Tuning a minibinder against a Mycolicibacterium DUF3060 protein

The target is a DUF3060 domain-containing protein from Mycolicibacterium, possibly a single domain of it: MIRKAWGTALVAGLLTVPLTVGAPHAAAVNDDTHIVGTGITQTLDCHGGTLFVNGSGNTVTAFGTCWAVSVQGSSNTIIADTIVNDVTAYGFNQTVLFHNGDPALIDVGHQLGLGNRLNRIP

The starting binder has 63 residues: QSPKEIYEELFEEQDNFIIEKGLNGKVIKYSEIESDPELKEIYEKFKKFQKEFLEKVEELLNQ

In silico complex, binder last:
Amino acid sequence: MIRKAWGTALVAGLLTVPLTVGAPHAAAVNDDTHIVGTGITQTLDCHGGTLFVNGSGNTVTAFGTCWAVSVQGSSNTIIADTIVNDVTAYGFNQTVLFHNGDPALIDVGHQLGLGNRLNRIP
Amino acid sequence: QSPKEIYEELFEEQDNFIIEKGLNGKVIKYSEIESDPELKEIYEKFKKFQKEFLEKVEELLNQ
């Protein structure tokens, strides 16, 4: 029934249900990390999870594999080893660089001239 | 007020929220939340803010 309406509808989930079964081995294998603040310098391993950075002037070095990187704010710099699925930037003057992977690069609001840079590097 | 200026103000609101709710300087791993009630409370406040914030961003950019 649904399809994809994107989007707006946050998945609001409808939980519906039970998915759970309890036996998920799915286990939270992807442990997400949230960096929240101003002027934080942090080195970390994503362990296959998503890295969220919220705030201003933060610098994060992420080794290992990140499923995704979401940066939201201003003047944040993330340097990652591997990003698999996507990089999403909300905000301005932010830099996300990564050595490996072919993620989708999503610069939200880019038509406003926000100065974000999302690039693969050698 | 231009759309770019309104967009920039949304991020000032985020910075203010971070400071006002005592979130500045937090590194939060999801696996640690269940074992720390204070961290869980902080995480839930942050998720609520994020949801409302992203709704404002989408509304602005879909004008």

The site is built largely of strands. The binder's own short strand pairs with target His34 to Val36, while its first and third helices reach across target Asn54, Gln72 and Tyr90 to Phe92, toward Val108 and Leu112. Every structure and binding effect described here comes from prediction rather than measurement. Each variant is made from, and compared with, the best design so far. Swaps are always in the binder and are discarded unless stated otherwise.

1. Problem: Binder Lys26 and Ile28 form backbone hydrogen bonds with target Val36 and His34, and Gln50, in the third helix, hydrogen-bonds to target Asn54 and Gln72. What does Lys26→Arg/Ile28→Glu/Gln50→Arg do? Solution: Computed binding goes down sharply. The binder cannot be placed reliably on the target, and the three swaps cannot be judged separately.

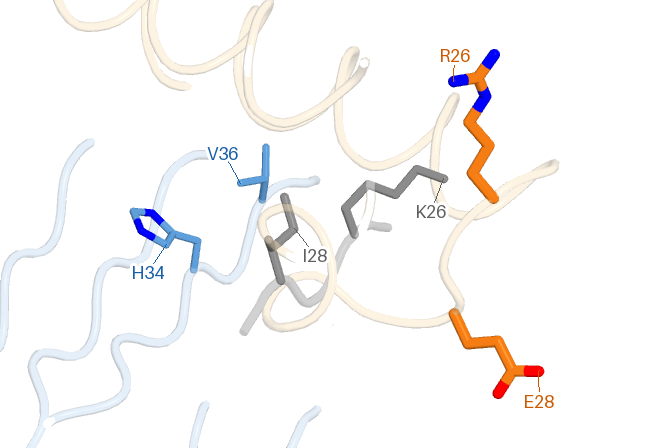
Lys26→Arg and Ile28→Glu are overlaid on the earlier pose near target His34 and Val36, with old side chains gray, new ones orange and target residues blue. Only one of the repeated predictions is pictured each time, with dashes for its possible hydrogen bonds; the text goes by what most predictions agree on, which may be fewer bonds.

2. Problem: Binder Ile28 pairs with target His34 through its backbone. How does Ile28→Gln fare alone? Solution: It is predicted to weaken binding greatly, leaving the pose uncertain. Glutamine offers the same backbone atoms, so isoleucine's branched, hydrophobic side chain may be what holds the strand in shape.

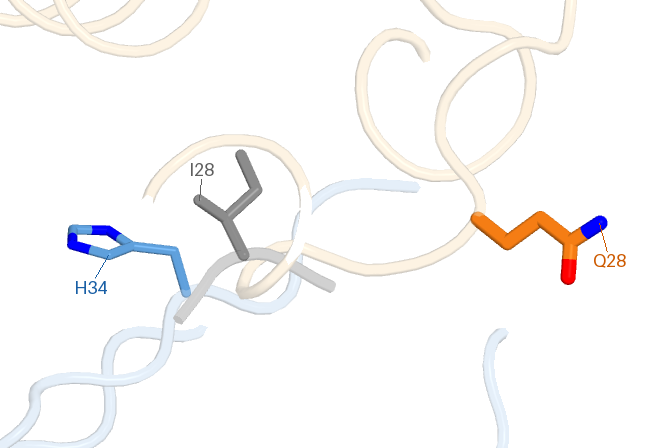
Ile28→Gln is overlaid on the earlier pose beside target His34.

3. Problem: In the binder's first helix, Tyr7 hydrogen-bonds to the backbone of target Gly91 and Val108 and lies against target Leu112 and Leu114. Glu8 touches target Phe92, and Asp15 hydrogen-bonds to target Ser56. What follows from Tyr7→His/Glu8→Tyr/Asp15→Glu? Solution: The variant is predicted to bind more weakly. The pose shifts: His7 rests on target Ser74 and Phe92, Tyr8 finds no lasting partner, and Glu15 keeps its bond. The third helix also loses contacts with target Tyr90 and Val108, so the cost may lie in the overall repositioning.

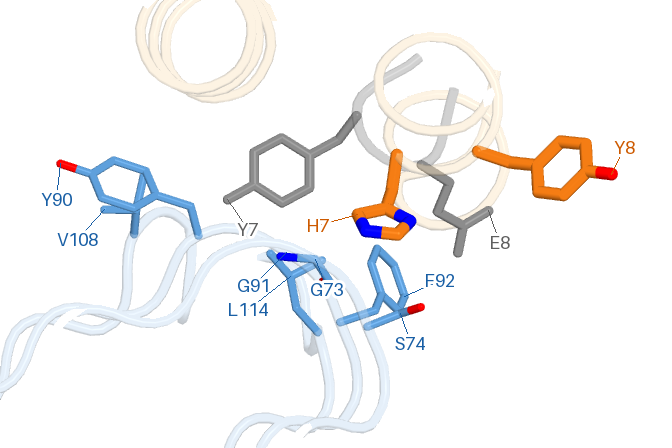
Tyr7→His and Glu8→Tyr appear with target residues including Ser74, Gly91, Phe92 and Leu114.

4. Problem: Binder Lys26 pairs its backbone with target Val36. What happens with Lys26→Tyr? Solution: Predicted binding falls steeply, and no dependable pose emerges. Tyrosine usually suits strands, and the contacts do not explain the loss.

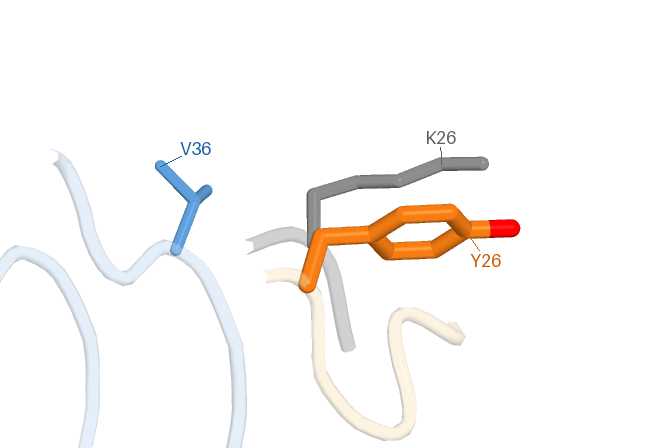
Lys26→Tyr is shown near target Val36.

5. Problem: Binder Val57, in the third helix, only grazes target Tyr90 and Val108. What is the effect of Val57→Tyr? Solution: It is predicted to strengthen binding greatly, and this becomes the best design so far. The ring lies against target Val108, Gly109 and Leu112, plausibly covering more of that nonpolar patch. Distant contacts change too: binder Asp15, Ile18 and Asn24 gain interactions around target Gly37 and Thr38, while Lys4 and Tyr7 lose hydrogen bonds. Some of the benefit may therefore come from how the whole binder settles.

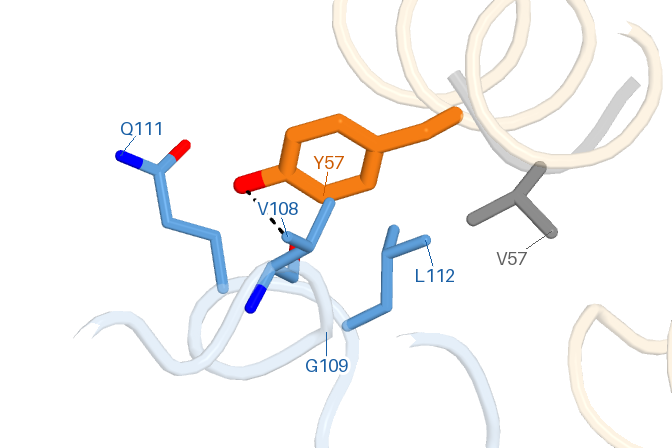
Val57→Tyr is shown with target Val108, Gly109, Gln111 and Leu112, the old binder overlaid on the new pose.

6. Problem: Binder Leu10, in the first helix, has no consistent contact with the target. What does Leu10→Tyr change? Solution: Computed binding stays about level. Tyrosine makes no lasting contact either, which probably explains the indifference.

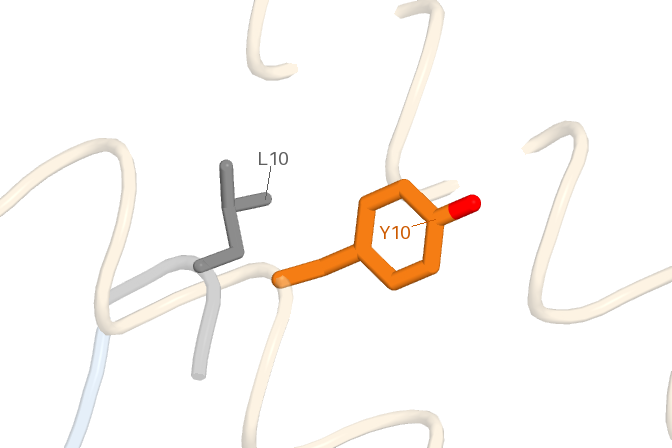
Leu10→Tyr is shown with no target residue near enough to draw.

7. Problem: Binder Pro3 brushes target Leu112 and Leu114, and Leu23, in the loop before the strand, rests on target Val36. Phe46, in the third helix, covers target Val36 and Asn54, its backbone bonding to target Gln72. How does Pro3→Ser/Leu23→Lys/Phe46→Lys fare? Solution: The variant is predicted to bind far more weakly, with no trustworthy pose. Putting charges in place of the hydrophobic cover on target Val36 is a likely cause, though no swap is isolated.

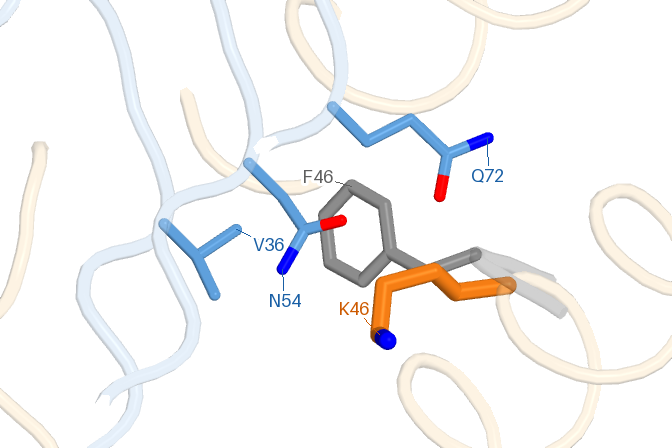
Phe46→Lys appears with target Val36, Asn54 and Gln72.

8. Problem: Binder Gln50 now hydrogen-bonds to target Gln72 and leans on target Tyr90. What does Gln50→Arg do by itself? Solution: Predicted binding hardly moves. Arginine lies against both residues without the hydrogen bond, and binder Gln14 loses its bond to target Asn54. Packing by the long side chain may compensate. This also points toward the strand swaps as the trouble in variant 1.

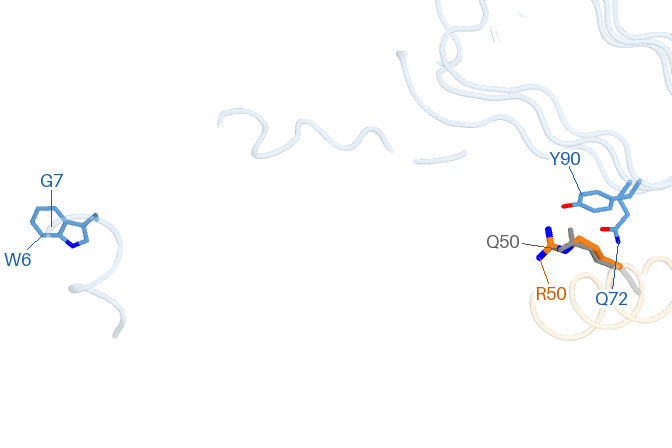
Gln50→Arg appears with target Trp6, Gly7, Gln72 and Tyr90.

9. Problem: Binder Ile18, in the first helix, spans target Val36 to Thr38, while Lys26 and Ile28 pair with the target strand. What comes of Ile18→Val/Lys26→Arg/Ile28→Arg? Solution: Computed binding goes down by a wide margin. Val18 reaches only target Val36, and Arg26 loses its backbone pairing, although Arg28 keeps its own. Binder Asp15 and Asn24 also lose interactions with target Thr38. The strand and its surroundings seem to loosen together, with no single swap clearly responsible.

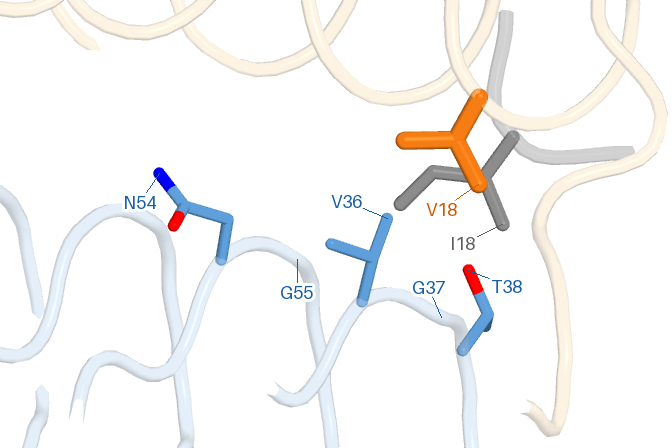
Ile18→Val appears with target Val36, Gly37, Thr38, Asn54 and Gly55.

10. Problem: Binder Asp15 touches target Thr38 and hydrogen-bonds to target Ser56, Gln50 meets target Gln72 and Tyr90, and Tyr57 covers target Val108, Gly109 and Leu112. What about Asp15→Asn/Gln50→Arg/Tyr57→Val? Solution: The variant is predicted to bind more tightly, and all three swaps pass into the new best design so far. Asn15 keeps aspartate's contacts without its charge, Arg50 packs as in variant 8, and Val57 now reaches target Gly109 and Leu112. Removing a negative charge from the interface might help, but the contacts do not explain the gain and Asn15 is never tested alone. Tyrosine at 57 appears dispensable in this combination.

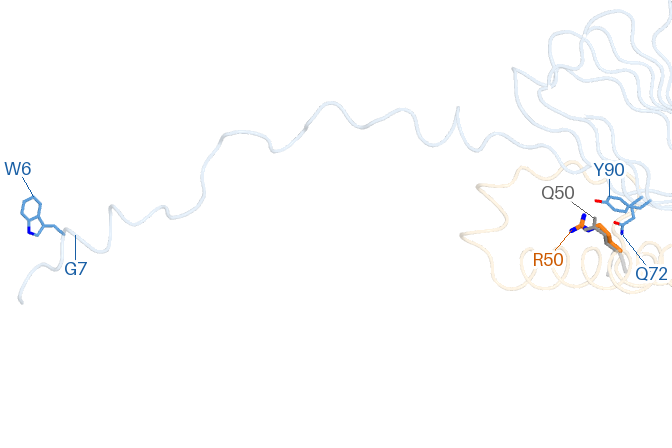
Gln50→Arg is drawn with target Trp6, Gly7, Gln72 and Tyr90.

11. Problem: Binder Tyr43, in the third helix, sits against target His34. What does Tyr43→Val do? Solution: Predicted binding is essentially unchanged. Valine still touches target His34, although binder Ile33 no longer does, suggesting that a modest nonpolar contact suffices.

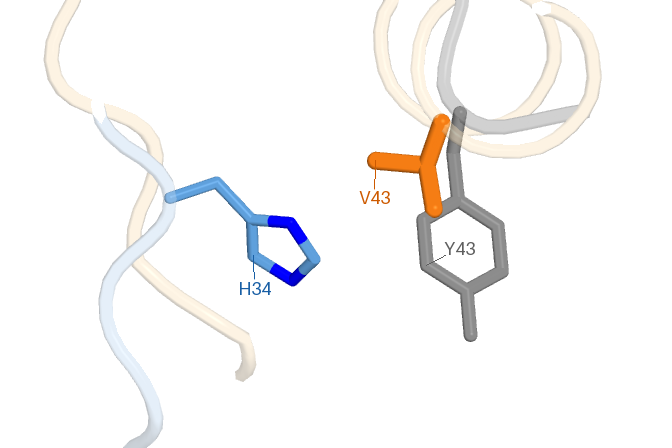
Tyr43→Val is shown beside target His34.

12. Problem: Binder Leu54, in the third helix, rests on target Tyr90. How does Leu54→Glu compare? Solution: The variant is predicted to bind about as well. Glutamate keeps the contact, perhaps laying its carbon chain on the ring while its charge stays in water.

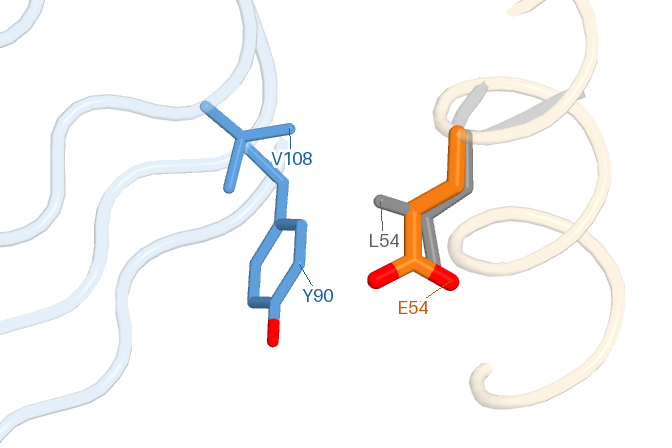
Leu54→Glu appears with target Tyr90 and Val108.

13. Problem: Binder Tyr7 now lies against target Phe92, Leu112 and Leu114. What follows from Tyr7→Ile? Solution: Computed binding holds roughly steady. Isoleucine touches only target Phe92, so reaching the leucines from here seems unnecessary in this design.

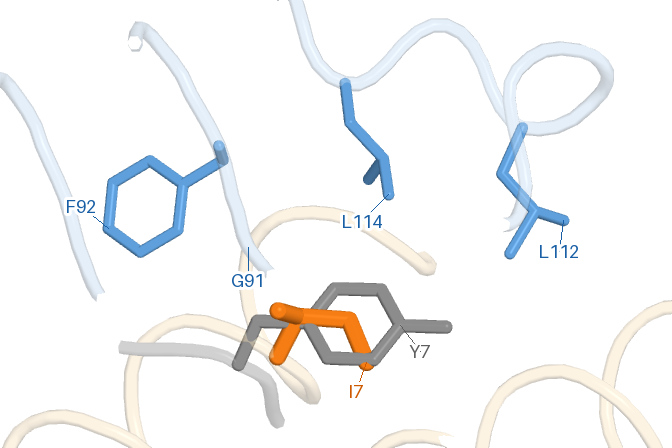
Tyr7→Ile appears with target Gly91, Phe92, Leu112 and Leu114.

14. Problem: Binder Leu23 covers target Val36, Lys29 on the strand hydrogen-bonds to target Thr33, and Leu61 in the third helix meets target Gln111 and Leu112. What does Leu23→Ser/Lys29→His/Leu61→Ser do? Solution: It is predicted to weaken binding severely. Ser23 scarcely reaches target Val36, His29 moves to target Asp31, and Ser61 trades packing for a hydrogen bond to target Gln111. Binder Asn15 and Asn24 also lose interactions with target Thr38. Lost hydrophobic cover is a plausible cause, but the swaps cannot be separated.

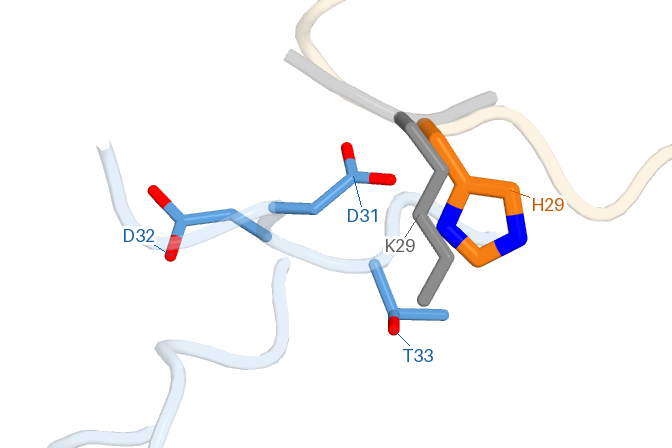
Lys29→His appears with target Asp31, Asp32 and Thr33.

15. Problem: Binder Glu8 touches target Phe92, Leu23 rests on target Val36, and Ser31, in the second helix, now has no regular partner. How does Glu8→Gln/Leu23→Ala/Ser31→Thr fare? Solution: Computed binding drops heavily, and the pose becomes unreliable. Leu23 is the natural suspect, since replacing it with lysine, serine or alanine always accompanies a large loss, though always alongside other swaps.

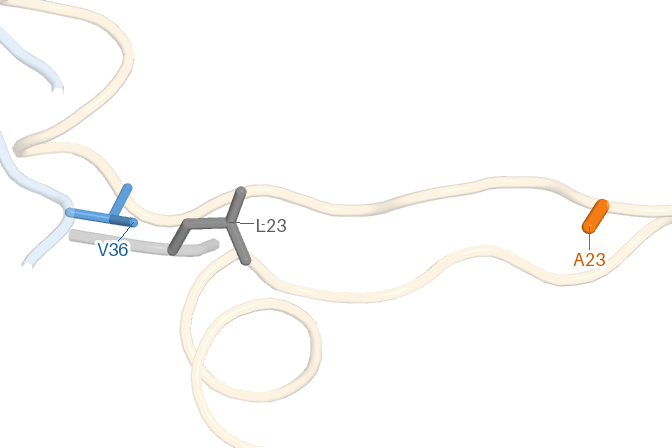
Leu23→Ala is overlaid on the earlier pose beside target Val36.

16. Problem: Binder Asn24, in the loop, touches target Gly37 and hydrogen-bonds to the backbone and side chain of target Thr38. Lys29 bonds to target Thr33, and Ile33, in the second helix, leans on target His34. What results from Asn24→Leu/Lys29→His/Ile33→Asn? Solution: The variant is predicted to bind much more weakly. Leu24 still touches target Gly37 but lacks the amide for those bonds, and Asn33 loses its hold on target His34. His29 keeps lysine's contacts, which hints that the other swaps matter more.

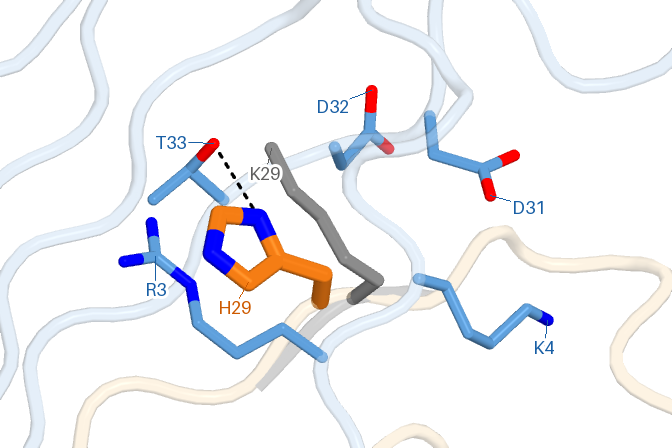
Lys29→His is drawn with target residues including Asp31, Asp32 and Thr33.

The best design overall is variant 10: QSPKEIYEELFEEQNNFIIEKGLNGKVIKYSEIESDPELKEIYEKFKKFRKEFLEKVEELLNQ

It differs from the start only by Asp15→Asn/Gln50→Arg, and it is predicted to bind far more tightly, with a confidently modelled interface.

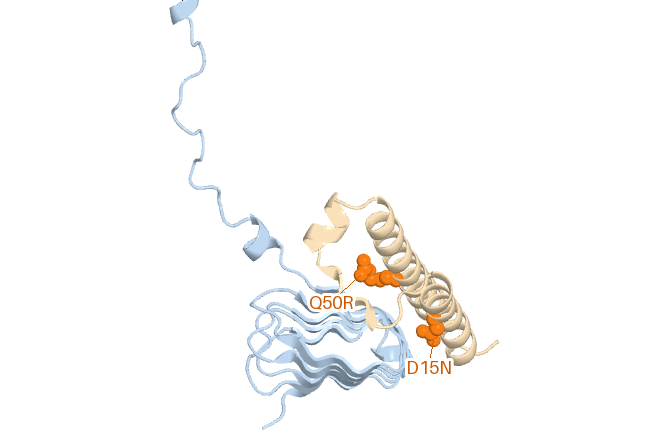
The whole final complex shows the target in pale blue, the binder in pale orange and the side chains changed from the start as orange spheres.

The predictions favor, above all, a binder strand paired with target His34 to Val36, keeping lysine at binder position 26 and a branched hydrophobic residue at 28. Around it, they favor hydrophobic cover for target Val36 from binder Ile18, Leu23 and Phe46, and polar groups at 24 and 15 to bond with target Thr38 and Ser56, although that evidence comes from combined swaps.

Farther along, binder Phe11 and Phe53 cover the region of target Tyr90 to Phe92 and Gln14 bonds to target Gln72, all untested by swaps. Packing against target Gly109 and Leu112 appears useful, whether binder position 57 supplies tyrosine or, in the final combination, valine. Positions 7, 10, 43, 50 and 54 each tolerate the one swap tried alone there. The changes to avoid, as modelled, are polar residues at 28, tyrosine at 26, and combinations that strip nonpolar cover from target Val36 or hydrogen bonds from target Thr38.